The target is thioredoxin from Rhodoferax.

Target sequence: MPQAIKSIVNSPSLWVACLCADWCGSCRDYQERFEQVGRSFPGAEFVWIDIEDQADLVDPIEVDNFPTLLVLVDQQVRFFGSITPQTETLQRLVQAQLESTAPSTPANPALTALAQRLLAQQA

Starting binder sequence: PSEEERRRLEERERELLEDRDVAQQAMIEAYKRLDRARREYKRALESGDEVRIEQATERLESEFERFKRTMKYEGREVRQLDEELAEVRRRLQ

Predicted complex (target, then binder):
Amino acid sequence: MPQAIKSIVNSPSLWVACLCADWCGSCRDYQERFEQVGRSFPGAEFVWIDIEDQADLVDPIEVDNFPTLLVLVDQQVRFFGSITPQTETLQRLVQAQLESTAPSTPANPALTALAQRLLAQQA
Amino acid sequence: PSEEERRRLEERERELLEDRDVAQQAMIEAYKRLDRARREYKRALESGDEVRIEQATERLESEFERFKRTMKYEGREVRQLDEELAEVRRRLQ
Repeated sequence: MPQAIKSIVNSPSLWVACLCADWCGSCRDYQERFEQVGRSFPGAEFVWIDIEDQADLVDPIEVDNFPTLLVLVDQQVRFFGSITPQTETLQRLVQAQLESTAPSTPANPALTALAQRLLAQQA
Repeated sequence: PSEEERRRLEERERELLEDRDVAQQAMIEAYKRLDRARREYKRALESGDEVRIEQATERLESEFERFKRTMKYEGREVRQLDEELAEVRRRLQ
């Protein structure tokens, strides 16, 4: 079985990554909420990324504020942006992605590469 | 807690979060400036231009020192505010 096909079959269709920094208090507040929401969507992969610990993963993407979310559906970028660090905001975003059949966000090569690195790292 | 005490604790929580946000924005700005200086340094090295490399090195050193001061000063403020927030949240439970 080709590795690419095996990865697709065994990977969750929905990935939610949060990019944050541990020196940011709102990031520390948000991490527990992020994990709590993740437990409500067990079919999705929720990943916490520290932008200093995993700088190679994130480079060359410039992150302007925290928390910042990256959402993948079927290995395609559906959302990239900062959000308010509230549980309801995340829940609504995730639920909307599960219900949507809309096409992915227009291609951004840097974000696409980030998504591929994230998927490869977690595999 | 009584409804009156709950309202006072919720107001205190908002005040602490606002104060923390101010300190965090300073830290985020210092991080962004340092990150841009790091990226320019990498580009300068790739260019092989000695003048560009020297200028990027000086800028990177300057932004790193600024970053360290900001993290020390504002990071201490954030830490203190987090301790107060934890106590307020404990009382709101």

All structures and binding outcomes here are computer predictions, not measurements.

The first mutant has phenylalanine in place of the binder's Leu17 and arginine in place of Met27, and is predicted to weaken binding. Both mutations lie in the first helix. Neither the start nor the mutant docks reliably, so there are no contacts to explain the result.

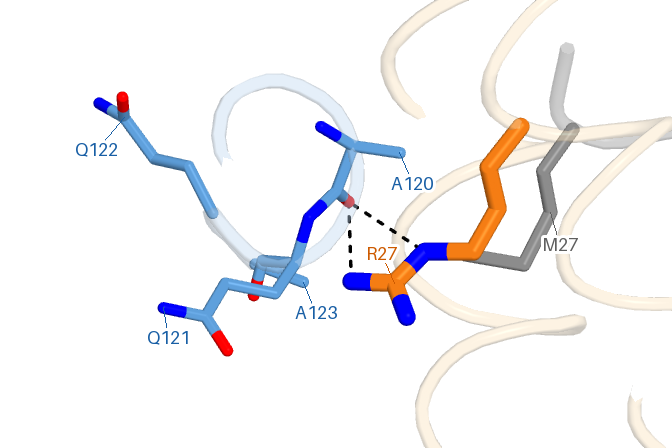
Arginine in place of Met27 near target Ala120 to Ala123, with the old binder overlaid on the new pose (old side chain gray, new orange, target blue). Throughout, dashed lines are the polar contacts of just the one model drawn; the text goes by what most predictions agree on, which may be fewer bonds.

Tryptophan in place of Tyr31, with isoleucine in place of Arg39, gives a predicted loss. The first helix gains hydrophobic surface, but the binder's placement remains uncertain and the start is retained.

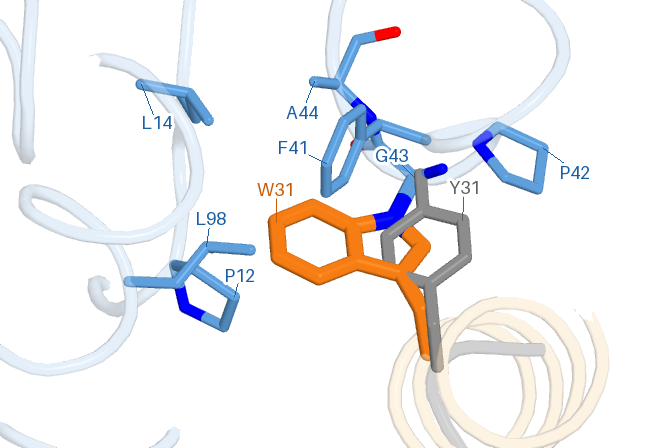
Tryptophan in place of Tyr31 near target Leu14, Phe41 and Leu98, with the old binder overlaid on the new pose.

The next mutant puts histidine in place of Tyr31 and, in the second helix, leucine in place of Asp82 and isoleucine in place of Arg89. It is predicted to weaken binding, again with no dependable pose to interpret.

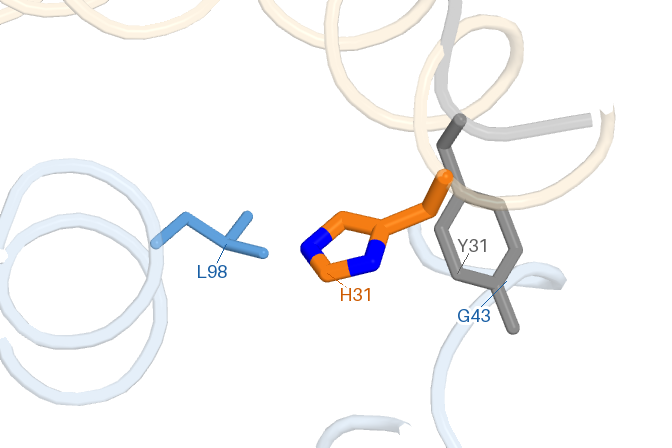
Histidine in place of Tyr31 near target Gly43 and Leu98, with the old binder overlaid on the new pose.

Tryptophan in place of Tyr31, now with arginine in place of Glu58, is predicted to strengthen binding and becomes the best design so far. A credible pose appears, with Trp31 resting against the target's Trp23, Ile51 and Glu52. Its broad ring plausibly suits this partly hydrophobic patch, while Arg58, in the second helix, has no stable partner on the target. Neither mutation is isolated, however, and the same tryptophan gave no gain when Arg39 was replaced alongside it.

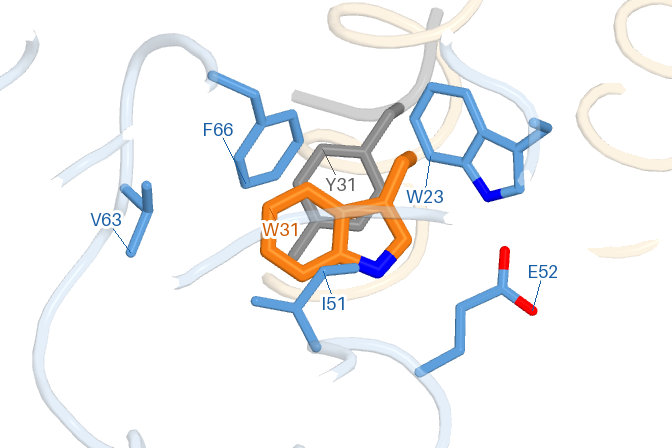
Tryptophan in place of Tyr31, with target Trp23, Ile51, Glu52, Val63 and Phe66.

Glutamate in place of Gln25 and leucine in place of Val78 bring a large predicted loss, and the pose becomes unreliable. In the best design so far, Gln25 hydrogen-bonds to target Asn65, while Val78 in the second helix grazes target Trp23, Gly25 and Arg28. Glutamate cannot donate a hydrogen bond as glutamine does, and leucine may crowd its neighbours; either could be responsible.

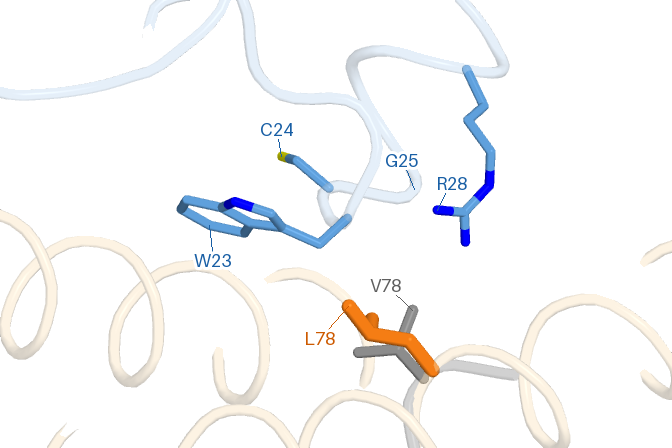
Leucine in place of Val78, overlaid on the earlier pose near target Trp23, Gly25 and Arg28.

With valine in place of Gln24 and glutamate in place of Arg38, predicted binding weakens sharply. Gln24 lies against target Cys24 and hydrogen-bonds to the backbone of target Gly25 and Ser26, which a valine side chain cannot do. Arg38 forms a salt bridge with target Asp56, where glutamate would probably be repelled. No convincing pose survives.

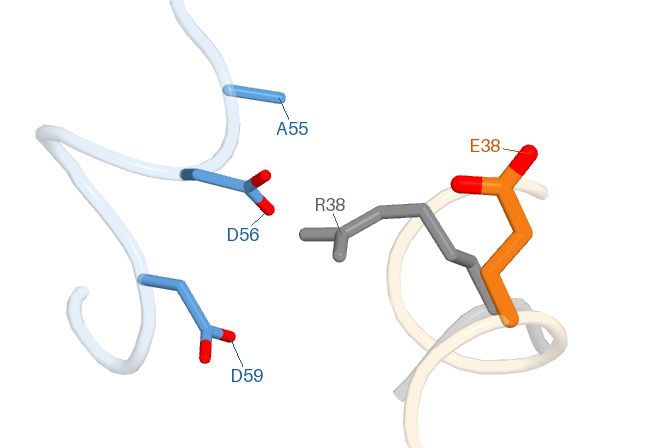
Glutamate in place of Arg38, overlaid on the earlier pose near target Asp56 and Asp59.

Isoleucine in place of Arg20, lysine in place of Gln24 and lysine in place of Arg38 are together predicted to weaken binding greatly. Docking becomes uncertain. Arg20 leans on target Gly25 and pairs with target Asp29, a salt bridge that isoleucine cannot make. Lysine at 24 brings positive charge to the start of a target helix, where exposed backbone NH groups generally prefer an acceptor such as glutamine's oxygen.

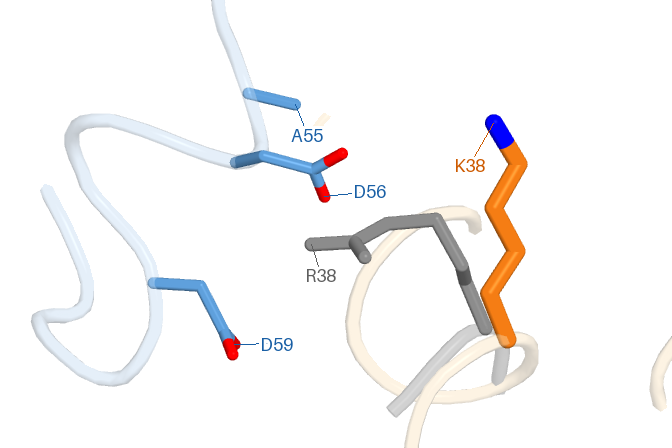
Lysine in place of Arg38, overlaid on the earlier pose near target Asp56 and Asp59.

A large predicted loss also follows from lysine in place of Gln24, asparagine in place of Gln25 and leucine in place of Ile28. The binder no longer settles in a clear position. Besides the change to Gln24's backbone bonds, the shorter asparagine may fall short of target Asn65, and leucine branches differently where Ile28 nestles among target Trp23, Asn65 and Phe66.

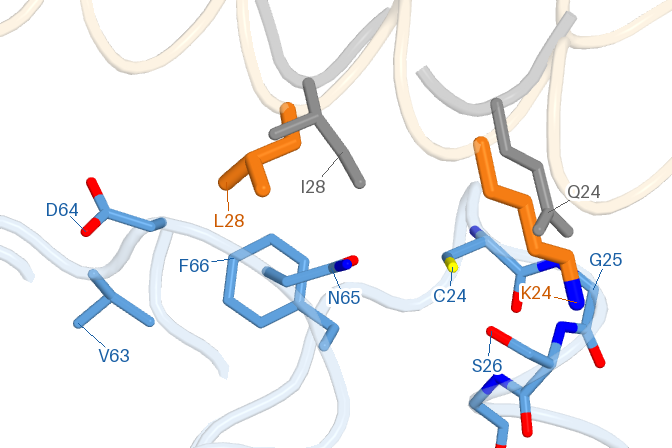
Leucine in place of Ile28 and lysine in place of Gln24, overlaid on the earlier pose near target Cys24, Gly25, Asn65 and Phe66.

Another mutant carries leucine in place of Gln24, serine in place of Arg38 and proline in place of Lys42. Predicted binding is much weaker, with no trustworthy pose. The mutations remove Gln24's hydrogen-bonding amide, Arg38's charge facing target Asp56, and the charge with which Lys42 bridges target Asp56 and Asp59. Proline may also distort the first helix.

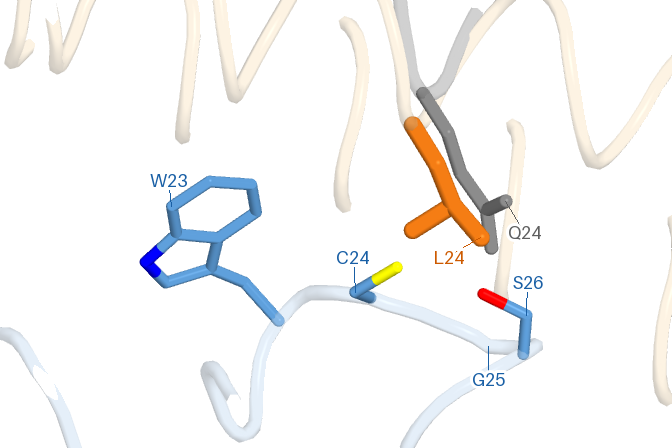
Leucine in place of Gln24, overlaid on the earlier pose near target Trp23 to Ser26.

Serine in place of Arg36 and alanine in place of Arg39 are predicted to weaken binding severely, leaving the pose in doubt. Arg36 lies along target Glu62. Arg39 pairs with target Asp59, touches Pro60 and hydrogen-bonds to the backbone of Pro60 and Ile61. Small neutral side chains probably lack both the reach and the charge for this acidic loop.

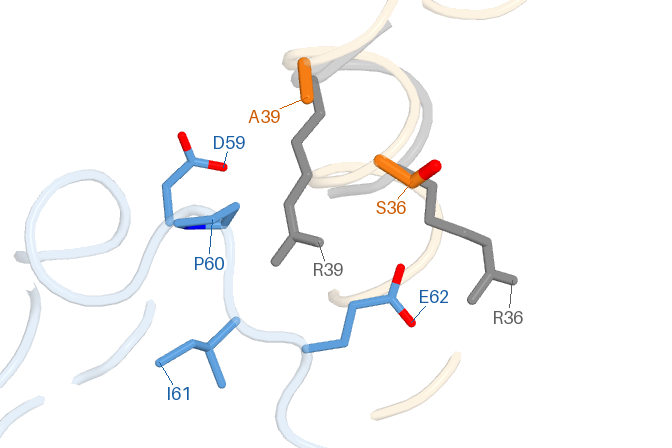
Alanine in place of Arg39 and serine in place of Arg36, overlaid on the earlier pose near target Asp59 to Glu62.

Glutamine in place of Met27, with lysine in place of Arg38, produces a large predicted loss. Met27 sits against target Trp23 and Arg38 pairs with target Asp56, but the mutant cannot be placed with confidence. Lysine keeps the charge, yet is shorter than arginine and lacks its forked hydrogen-bonding tip. This pair alone cannot show which mutation matters.

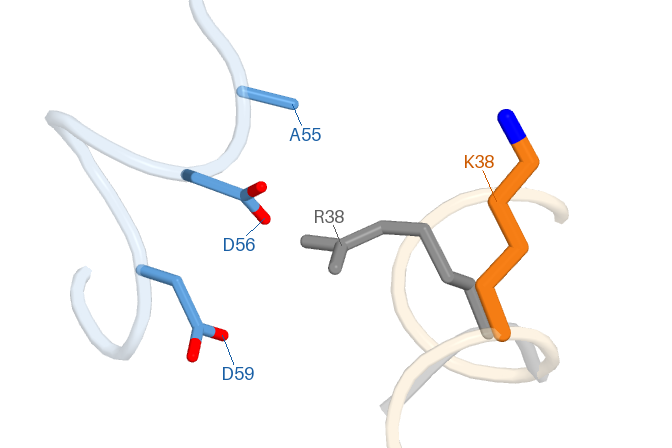
Lysine in place of Arg38, overlaid on the earlier pose near target Ala55, Asp56 and Asp59.

Glutamine in place of Met27 returns with glutamate in place of Val51 and alanine in place of Phe64, for a predicted gain. All three are carried forward. Gln27 touches target Trp23 as methionine did, and the two second-helix positions stay clear of the target. Binder Gln24 adds a hydrogen bond to target Ser26, while Gln25 loses its bond to target Asn65. The source of the gain is unclear, but glutamine is evidently tolerated at 27, which casts suspicion on lysine at 38 in the previous mutant.

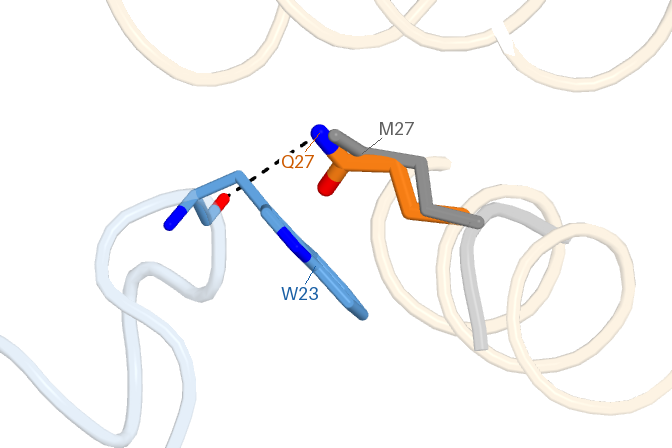
Glutamine in place of Met27 beside target Trp23.

Lysine in place of Arg38, alanine in place of Glu46 and lysine in place of Gln80 are predicted to weaken binding. Arg38's salt bridge to target Asp56 disappears, and Lys38 finds no lasting substitute. Positions 46 and 80 do not engage the target before or after, so the likeliest reading is that positive charge alone is not enough at 38.

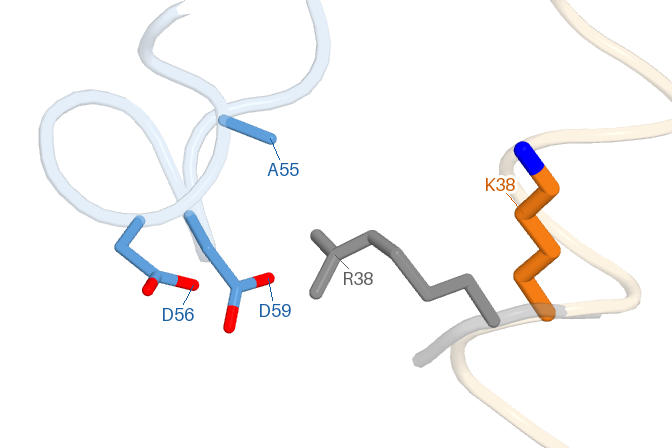
Lysine in place of Arg38 near target Ala55, Asp56 and Asp59.

Proline in place of Glu3, proline in place of Ala23 and alanine in place of Glu46 are predicted to strengthen binding, making this the best design so far. None of these first-helix positions holds a contact with the target in either design, although binder Ile28 regains contact with target Asn65. A shift in helix shape or the removal of negative charge might help, but the contacts do not establish a cause.

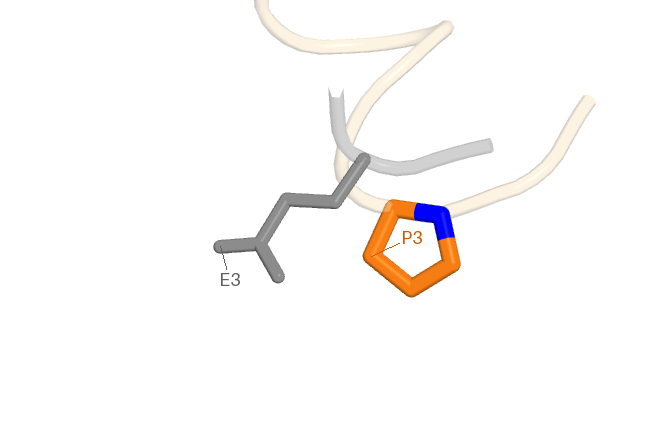
Proline in place of Glu3, with no target residue close enough to draw.

Predicted binding weakens greatly with alanine in place of Ile28 and asparagine in place of Arg39, and the pose is no longer dependable. Alanine would leave a gap among target Trp23, Asn65 and Phe66. Arg39 by now lies against target Asp59 and Glu62 and forms a salt bridge with the latter, which neutral asparagine cannot reproduce.

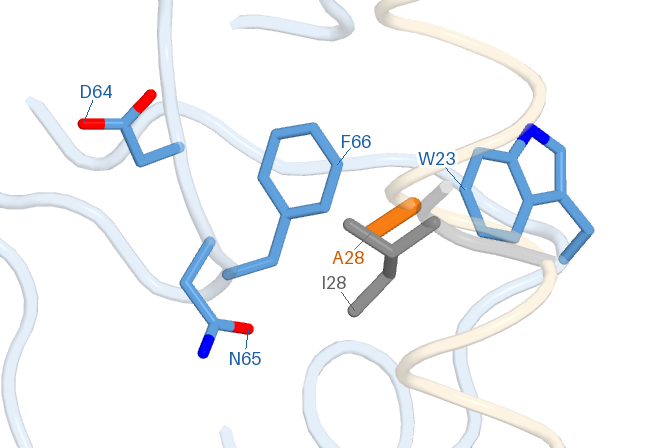
Alanine in place of Ile28, overlaid on the earlier pose near target Trp23, Asp64, Asn65 and Phe66.

Alanine in place of Arg52, alanine in place of Glu77 and lysine in place of Gln80 leave predicted binding essentially unchanged, and are not kept. These second-helix positions stay out of the interface, and a new contact between binder Trp31 and target Val63 brings no clear benefit. Lysine at 80 and alanine at 46 have now each appeared without a loss, adding to the case against lysine at 38.

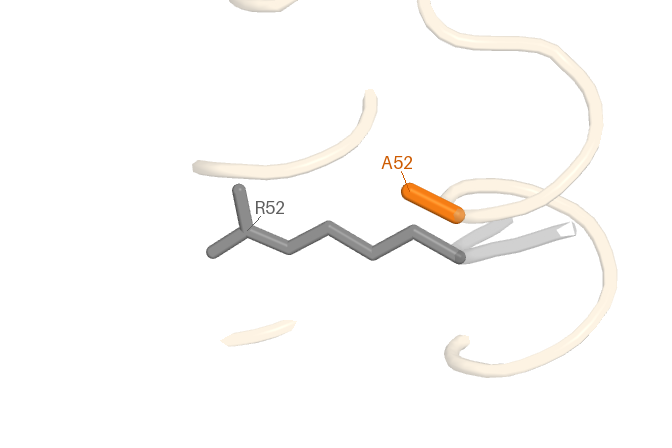
Alanine in place of Arg52, with no target residue close enough to draw.

Methionine in place of Gln27, glutamate in place of Arg36 and leucine in place of Arg38 give a steep predicted loss and an unreliable pose. Methionine has sat against target Trp23 before, so the arginine mutations are the stronger suspects. Arg36 now pairs with target Glu62 and Arg38 with target Asp59; glutamate would oppose the first acid, and leucine offers the second no charge.

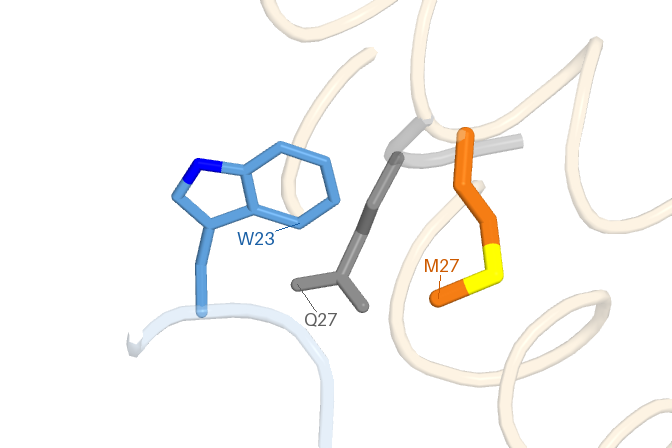
Methionine in place of Gln27 beside target Trp23.

The mutant with glutamate in place of Gln24, proline in place of Lys32 and lysine in place of Arg39 is predicted to bind far more weakly. Its placement is uncertain. Glutamate keeps Gln24's shape but loses the amide's donor group near target Gly25 and Ser26. Proline removes Lys32's salt bridge with target Asp64 and may kink the helix, while lysine may fit target Glu62 less well than arginine.

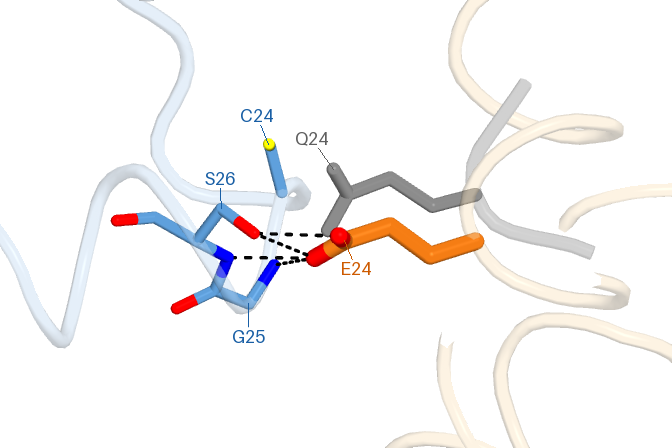
Glutamate in place of Gln24 near target Cys24, Gly25 and Ser26.

Tyrosine in place of Gln24 and phenylalanine in place of Arg39 yield a large predicted loss, with no well-defined pose. A bulky ring is probably ill suited to Gln24's hydrogen-bonding site at target Gly25 and Ser26, and phenylalanine cannot pair with target Glu62.

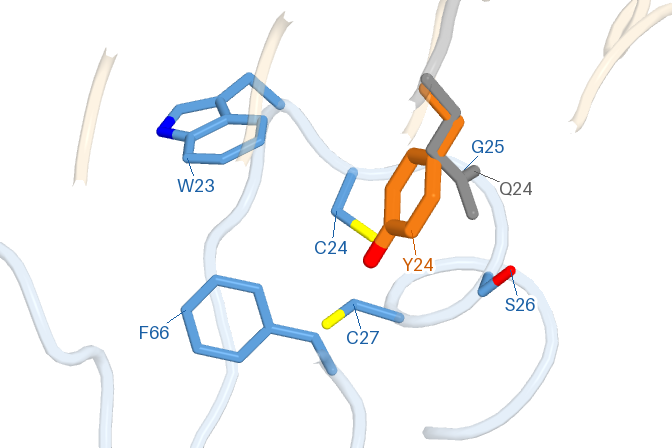
Tyrosine in place of Gln24, overlaid on the earlier pose near target Trp23 to Cys27 and Phe66.

The best design overall carries Pro3, Pro23, Gln27, Trp31, Ala46, Glu51, Arg58 and Ala64. It is predicted to bind far more strongly than the start, and its interface is modelled with confidence.

Final binder sequence: PSPEERRRLEERERELLEDRDVPQQAQIEAWKRLDRARREYKRALASGDEERIEQATRRLESEAERFKRTMKYEGREVRQLDEELAEVRRRLQ

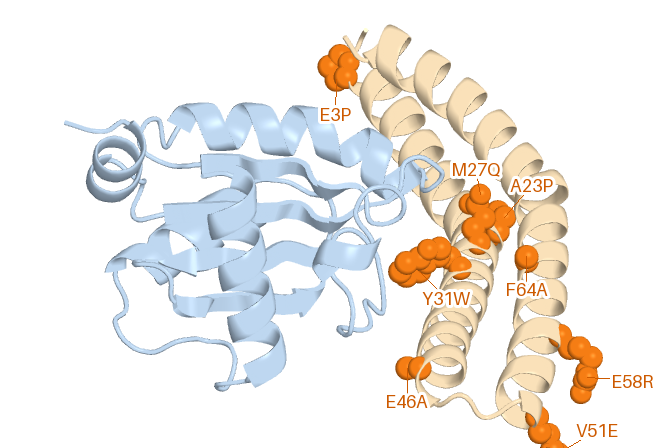
The final complex, with the target pale blue, the binder pale orange and side chains that differ from the start as orange spheres.

Against this target, the predictions favor a hydrophobic centre flanked by charge pairs, presented mostly by the binder's first helix. A large aromatic at 31 and a branched hydrophobe at 28, here tryptophan and isoleucine, cover target Trp23 and Phe66, with Trp31 also reaching Ile51. Binder Gln27 and Met71 complete the cover on Trp23. Position 24 appears to need a neutral amide to hydrogen-bond with target Gly25 and Ser26: every mutant replacing Gln24 shows a large predicted loss, though always with other mutations present.

Around that centre, long basic side chains are favored opposite the target's acids: Lys32 for Asp64, Arg36 and Arg39 for Glu62, Arg38 and Lys42 for Asp59, and Arg20 and Arg89 for Asp29, although Arg89 also sits near the like charge of target Arg33. Binder Asp82 supplies the acid for target Arg28. The predictions argue against neutralizing or reversing the first helix's interface charges, exchanging Arg38 for lysine, shrinking Ile28, or putting proline at a contacting position.